Fitting a minibinder to an archaeal Mut7-C RNase domain protein

The site on this archaeal Mut7-C RNase domain-containing protein posed a mixed chemical problem. Tryptophan rings and other greasy side chains lay among acidic and basic groups, so a binder had to cover nonpolar surface without stranding charges. All structures and binding outcomes here were computed, and none was measured.

Target: MKFVVDGMLGKLTRWLRLAGQNVVYLGDLEVSTETEDKALIRLAEKEDRILLTRDLELHRKAIRCRIKSIYVENEDIAKQLAEISKQIDETIHIDLWNSRCPLCNGRLDSVGKLAVKNEVPQKTFKKHERFWKCTKCNKIYWAGSHWENIAKTSERYERLMEDPSC

Starting binder, 79 residues: MKLSEEEKIEIAKQIVKDGKAAGMSDLRIHGAAHRGAMNILMALEEAGASSEYQSDEQENLKDIVRAVLARLKELKAQQ

This is the structural model for those sequences.
């Protein structure tokens, strides 16, 4: 799925990117404070993105502009995911085979172990066999670097979607 | 150790069948398959499996998990 996210939802942005979602984050944009709302709404329209925001006034502006917008109230990532899915009537599926860089939204490509020999700590290089590199910012990742946190949050999200009383 | 396309599809069908029989939602069936696949790959790495074996198993598991999601969507479209 494709999102555009305000500056107050940085943790959610990183989680969604790791889970395989395409997320443009306000904090990564070079825009003035005065033009932030317009930039978010324009990106949502131009690129067919769902706006995620904690700013009620921005949410109302987006609705008036006929933009898909979710006003996110919870602080807990699993509860935020459930809020979003229930409002858009669509589930968010994990795709760690196509994870995006949590820092910059770049695609991650599989790279050979020898290619990263001098780019990761020696302990990491010895311990792991599978590596990925961000095509945009060049950061290196390996198996399990964020997996346990993603796994715990995804399981909680799934249970919240199955529970009608939430 | 690469599986055929037909073998991957049949494994995915069995995963969906077992999950539905256990009363699991579609979201949970796919999520559990994905977590299971990642746990297997992490266990192989910890056990010192060769890079070739890990690569082949990763391709098999990736294709199976994607086939699970495709099968779930197929069944929903038939309703």
């Amino acid at each position: 799925m494709k999102f555009v996210v305000d500056g107050m939802l940085g943790k959610l942005t990183r989680w969604l990117r790791l889970a395989g979602q395409n997320v443009v984050y306000l904090g990564d944009l070079e825009v003035s404070t005065e033009t932030e709302d317009k930039a978010l709404i324009r990106l949502a329209e131009k690129e067919d993105r769902i706006l995620l925001t904690r700013d009620l006034e921005l949410h109302r502006k987006a609705i008036r502009c006929r933009i898909k917008s979710i006003y996110v109230e919870n602080e807990d990532i699993a509860k935020q995911l459930a809020e979003i899915s229930k409002q858009i009537d669509e589930t968010i599926h994990i795709d760690l085979w196509n994870s995006r860089c949590p820092l910059c939204n770049g695609r991650l490509d599989s790279v050979g172990k020898l290619a990263v020999k001098n780019e990761v700590p020696q302990k990491t290089f010895k311990k792991h066999e599978r590596f990925w590199k961000c095509t945009k910012c060049n950061k290196i990742y390996w198996a399990g670097s964020h997996w346990e946190n993603i796994a715990k949050t995804s399981e909680r999200y799934e249970r919240l979607m199955e529970d009608p009383s939430c | 150790m690469k599986l055929s396309e037909e073998e991957k599809i049949e494994i995915a069908k069995q995963i969906v069948k077992d999950g539905k029989a256990a009363g699991m939602s579609d979201l949970r069936i796919h999520g559990a398959a994905h977590r299971g696949a990642m746990n297997i790959l992490m266990a192989l790495e910890e056990a010192g499996a060769s890079s070739e074996y890990q690569s082949d198993e990763q391709e098999n598991l990736k294709d199976i998990v994607r086939a699970v999601l495709a099968r779930l969507k197929e069944l929903k479209a038939q309703q």

The binder's second helix ran across the site, placing H34 and M38 on the target's L96 and W97, R35 by its E158, and E45 by its H128. The third helix lay alongside. Each trial made one or two swaps in the incumbent, the best design so far.

Trial 1, Y53E, made no real difference in silico. Neither tyrosine nor glutamate at this third-helix position held a steady contact with the target, which probably explained the tolerance for a new charge. The starting design remained the incumbent.

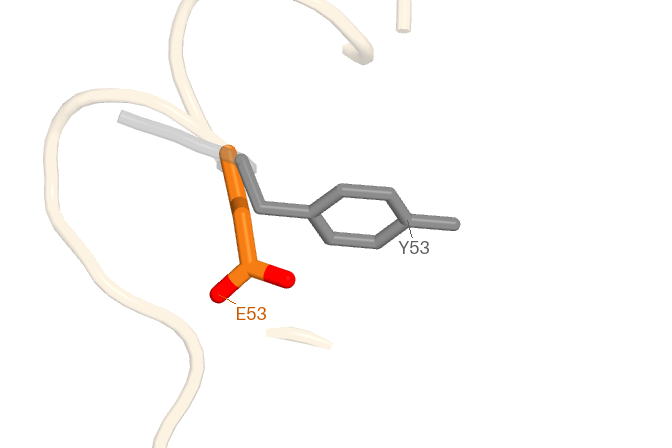
Y53E, with the old side chain gray and the new one orange; target residues, blue in these close-ups, are too distant to appear. Here and below, any dashes link polar atoms that lie close in one sampled model; the text goes by what most predictions agree on, which may be fewer bonds.

Trial 2 paired N39S with L69F and outperformed the start in silico. On the second helix, serine gave up asparagine's hydrogen bond to the target's W147 and only grazed it. On the third, phenylalanine lay against the target's H93 as leucine had, perhaps suiting that ring better with its flat face. The binder's M42 also reached target G144, and its Q54 gained a hydrogen bond to target R130. Neither swap could be credited alone, and both were carried forward.

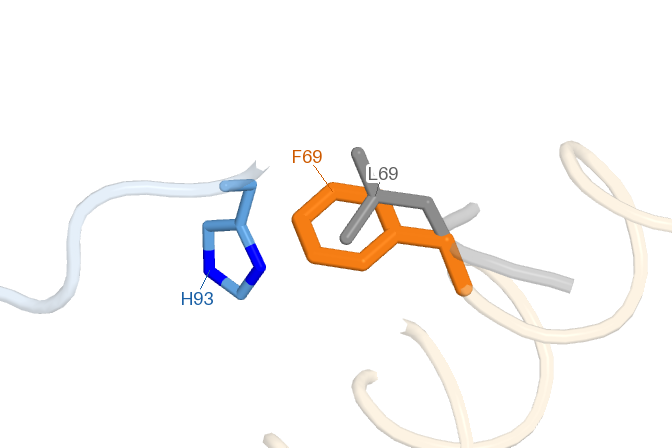
L69F beside the target's H93.

Trial 3, A37V, was expected to hurt binding and was dropped. Valine touched the target's W97 as alanine had, but the new M42 and Q54 contacts disappeared while others formed around target E129 and R130. Valine branches close to the backbone and suits helices poorly, so it may have shifted the second helix.

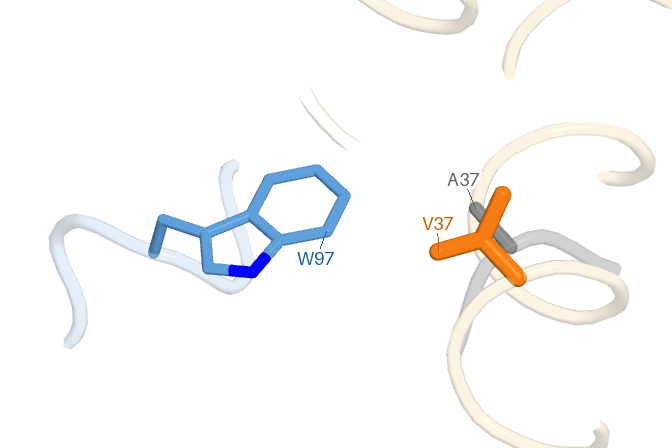
A37V next to the target's W97.

Trial 4, M42L, left predicted binding about level. Leucine kept this second-helix position against the target's W147 and traded G144 for A143. Either hydrophobic side chain seemed adequate, and methionine stayed.

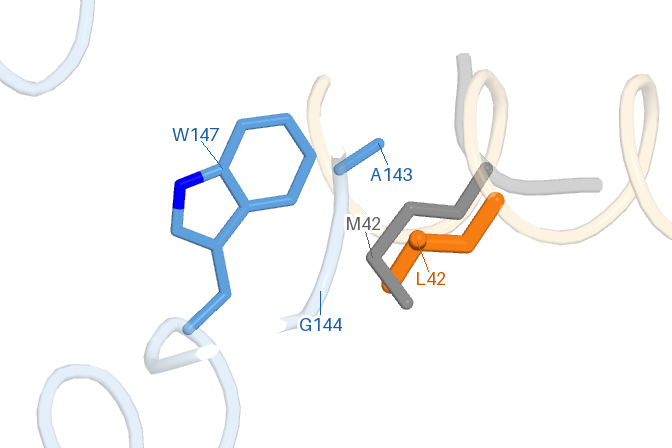
M42L with the target's A143, G144 and W147.

Trial 5 combined R28S and L61I, and underperformed badly in silico. No reliable bound arrangement emerged. Early in the second helix, R28 had formed a salt bridge with target E162 and rested on E158, despite the like charge of R159 nearby. L61, on the third helix, had only brushed target W97. Losing the bridge was a plausible cause, though isoleucine could also have disturbed the fold.

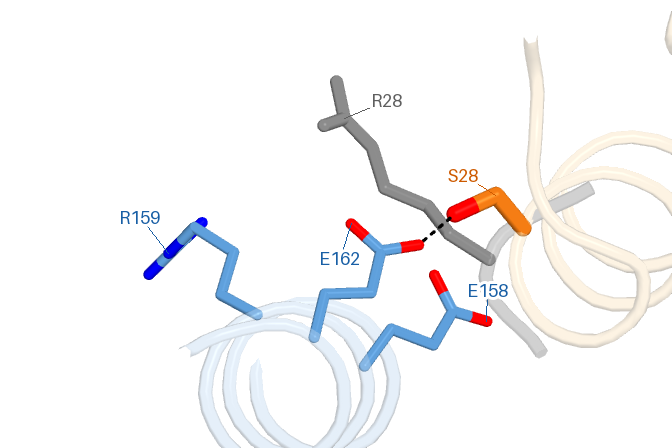
R28S with the target's E158, R159 and E162.

Trial 6, A37G, was expected to hurt severely. The variant could not be placed on the target with confidence. Glycine removed the methyl group that had met target W97 and probably loosened the helix too.

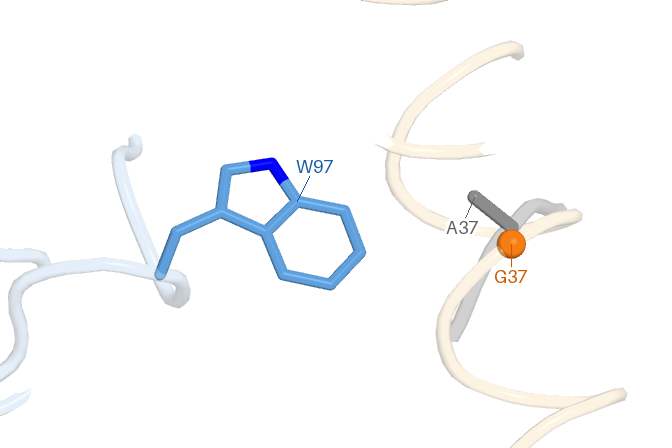
A37G by the target's W97, with the variant laid onto the earlier design's pose.

In trial 7, Y53E with E57M scarcely changed the prediction. Neither third-helix position engaged the target steadily before or after, so the new chemistry apparently had nothing to act on. The trial 2 design stood.

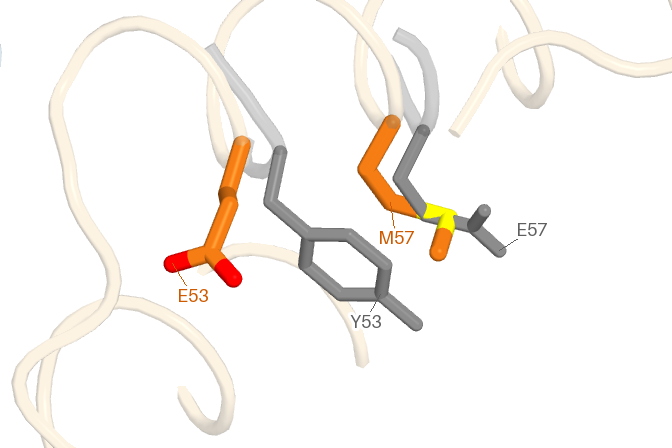
Y53E and E57M, with no target residue near enough to draw.

Trial 8, R35Y, underperformed by a wide margin in silico. Arginine had stretched along the target's W147, A151 and E155, ending in a hydrogen bond to S154 and a salt bridge to E158. With tyrosine, the modelled complex became uncertain. A rigid, neutral ring presumably could not reproduce that flexible stem and charged tip.

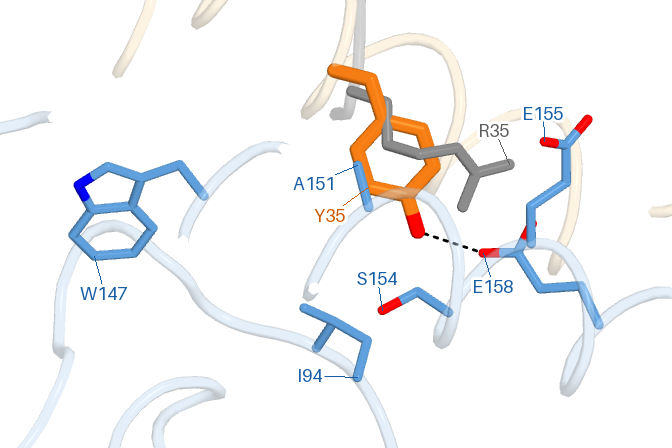
R35Y among the target's I94, W147, A151, S154, E155 and E158.

Trial 9, A37M, outperformed the incumbent in silico and replaced it. Methionine still met the target's W97. Farther along the helix, L41 gained packing and a backbone hydrogen bond with target R130, and E45 settled against target E129, although M42 left G144. Unlike valine or glycine, methionine is comfortable in a helix, and its long, pliable chain may have fitted the tryptophan better than alanine did.

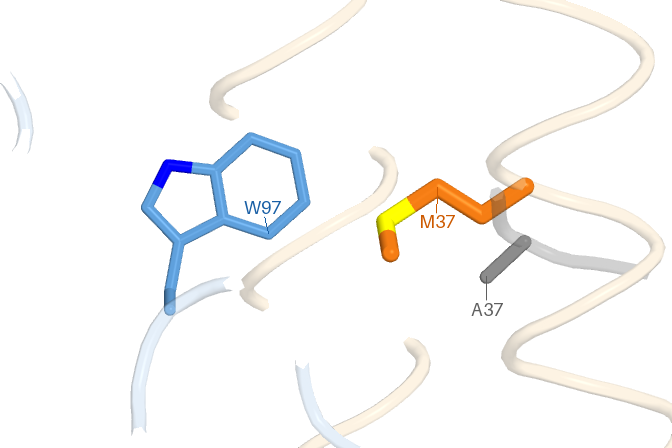
A37M against the target's W97.

Trial 10, E45N, was expected to hurt greatly. Near the end of the second helix, glutamate had hydrogen-bonded to target H128 and the backbone of E129, and formed a salt bridge with R130. Shorter, neutral asparagine merely skimmed K127 and E129, suggesting that reach, charge or both mattered. The binder also lost the L41 backbone bond and the distant contact between its H30 and target H93.

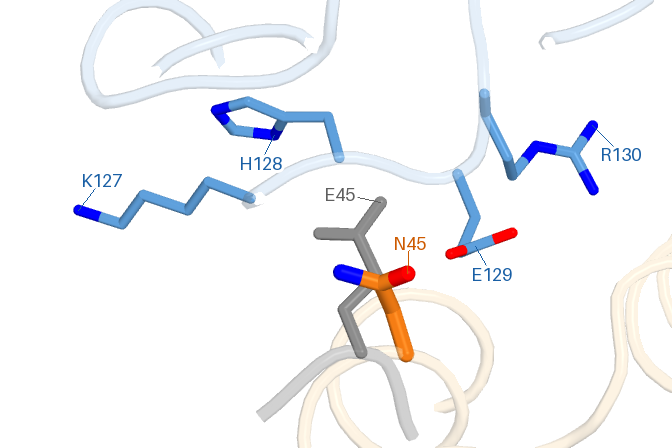
E45N with the target's K127, H128, E129 and R130.

Trial 11 made R35K and K62G together, and the variant underperformed heavily in silico. It had no dependable docking position. Lysine kept the charge at 35 but lacked the broad, forked tip with which arginine had engaged target S154 and E158. Glycine removed K62's packing on target W97 and may have weakened the third helix. Either swap could have been responsible.

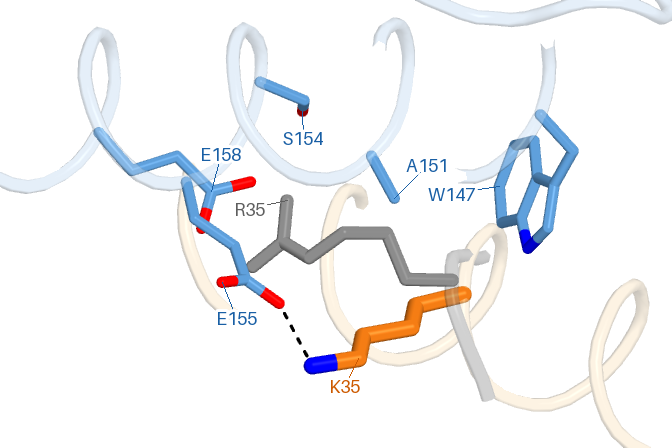
R35K with the target's W147, A151, S154, E155 and E158.

For trial 12, Q54L, the predicted harm was large. On the third helix, glutamine had rested on target E129 and hydrogen-bonded to R130. Leucine touched both but could offer no such bond, a likely mismatch for charged neighbours. Some contacts formed elsewhere, but the binder's H30 left target H93 and its M38 left L96.

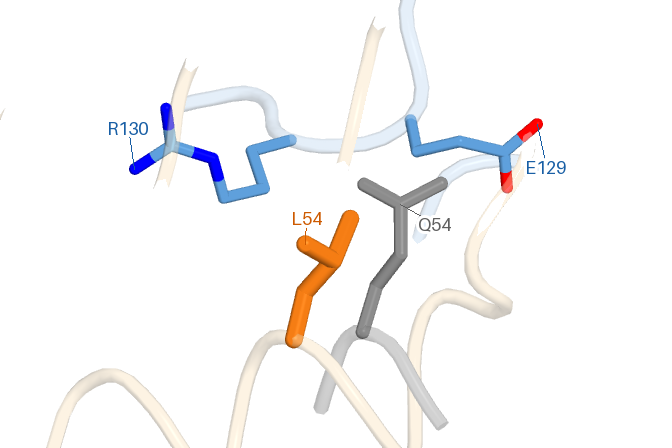
Q54L beside the target's E129 and R130.

Trial 13, L27M with L41E, fell far below the incumbent in silico. No convincing complex was found. At the start of the second helix, L27 had nestled among target T91, Y157, E158 and M161, while L41 had lain against R130. Methionine may have fitted the first niche poorly, or glutamate may have been repelled by target E129 or the binder's own E45. The trial could not separate them.

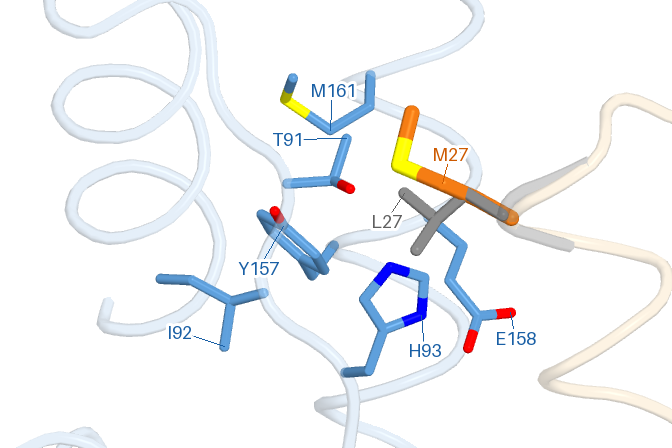
L27M near the target's T91, I92, H93, Y157, E158 and M161, with the variant laid onto the earlier design's pose.

Trial 14 joined M38T to Q58M and was expected to hurt substantially. M38 had spanned the target's L96, W97 and W147, whereas short threonine reached only W147. On the third helix, methionine at 58 kept W97 but lost glutamine's packing and hydrogen bond with R130. The H30 contact with target H93 also went. Both swaps thinned the interface, so neither could take sole blame.

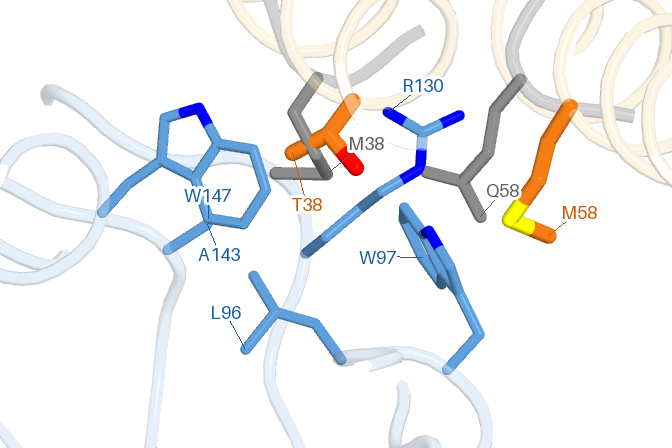
M38T and Q58M with the target's L96, W97, R130, A143 and W147.

Trial 15, Q58T, performed on a par with the incumbent in silico. Threonine lost the packing against target R130 but kept the hydrogen bond to it and the contact with W97. A smaller polar group apparently sufficed, though the swap was not adopted.

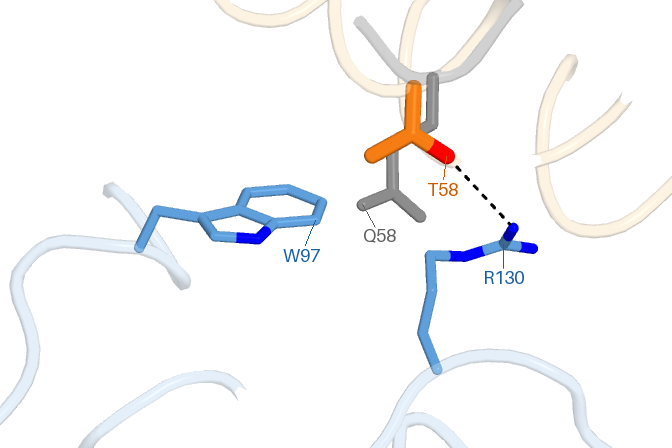
Q58T with the target's W97 and R130.

In trial 16, K62M plus R66Y underperformed sharply in silico. Both sat on the third helix. Methionine preserved lysine's contact with target W97, and tyrosine, replacing an arginine that had hardly reached the target, packed on W97 and hydrogen-bonded to D95 and N98. These local gains did not explain the result. Elsewhere, the binder's H30 lost target H93 and its E45 stopped packing on R130, hinting at a shifted fit.

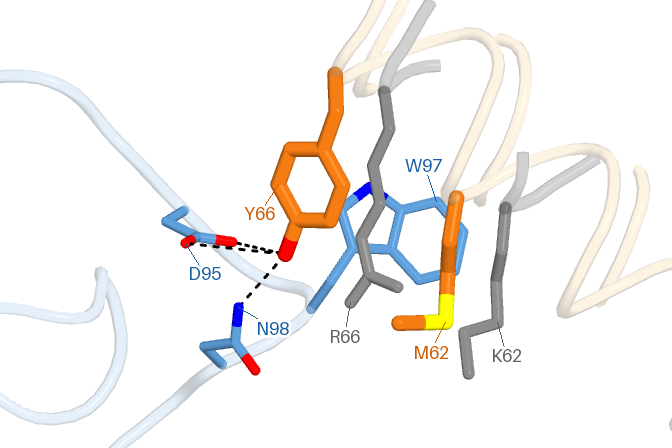
R66Y and K62M with the target's D95, W97 and N98.

Trial 17, E45D with R66K, was expected to hurt binding markedly. Aspartate kept the negative charge and hydrogen bonds to the target's H128–R130 loop, but lost the R130 salt bridge. Lysine at 66 made no lasting contact, and the binder's H30 and H34 lost target H93 and D95, respectively. As with asparagine, insufficient reach at 45 was a reasonable inference, although R66K may have contributed.

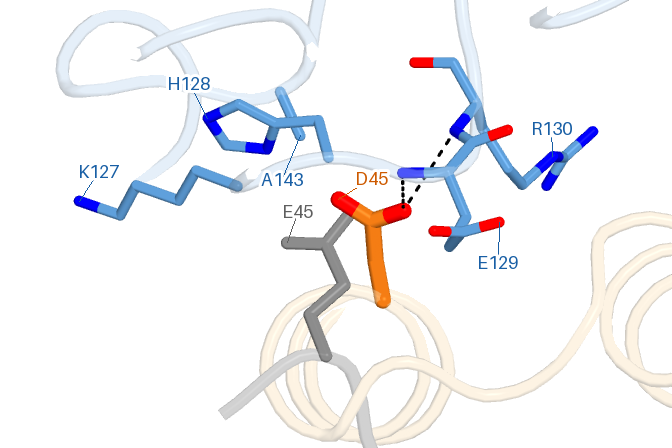
E45D with the target's K127, H128, E129, R130 and A143.

The trial 9 design, carrying A37M, N39S and L69F, was the best overall. It far outperformed the start in silico and had a confidently predicted interface.

Final binder: MKLSEEEKIEIAKQIVKDGKAAGMSDLRIHGAAHRGMMSILMALEEAGASSEYQSDEQENLKDIVRAVFARLKELKAQQ

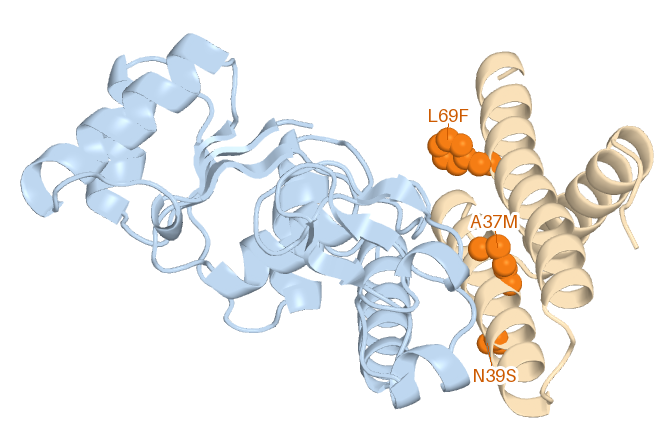
The final complex, with the target pale blue, the binder pale orange and the side chains that differ from the start as orange spheres.

Overall, the predictions favored a hydrophobic middle flanked by well-matched polar groups. Over the target's L96, W97 and W147, they favored methionine at binder position 37 and accepted methionine or leucine at 42, with H34 and M38 completing the cover. On the target's acidic helix they favored arginine at 35, and on its H128–R130 loop, glutamate at 45, glutamine at 54 and a hydrogen-bonding glutamine or threonine at 58. Support for L27, R28, M38, S39, L41, K62, R66 and F69 came only from paired swaps, while 53 and 57 appeared tolerant. The predictions argued against glycine or valine at 37, tyrosine at 35, shorter side chains at 45 and leucine at 54. Loss of the contact between binder H30 and target H93 repeatedly accompanied weaker predicted binding, even when new contacts formed elsewhere.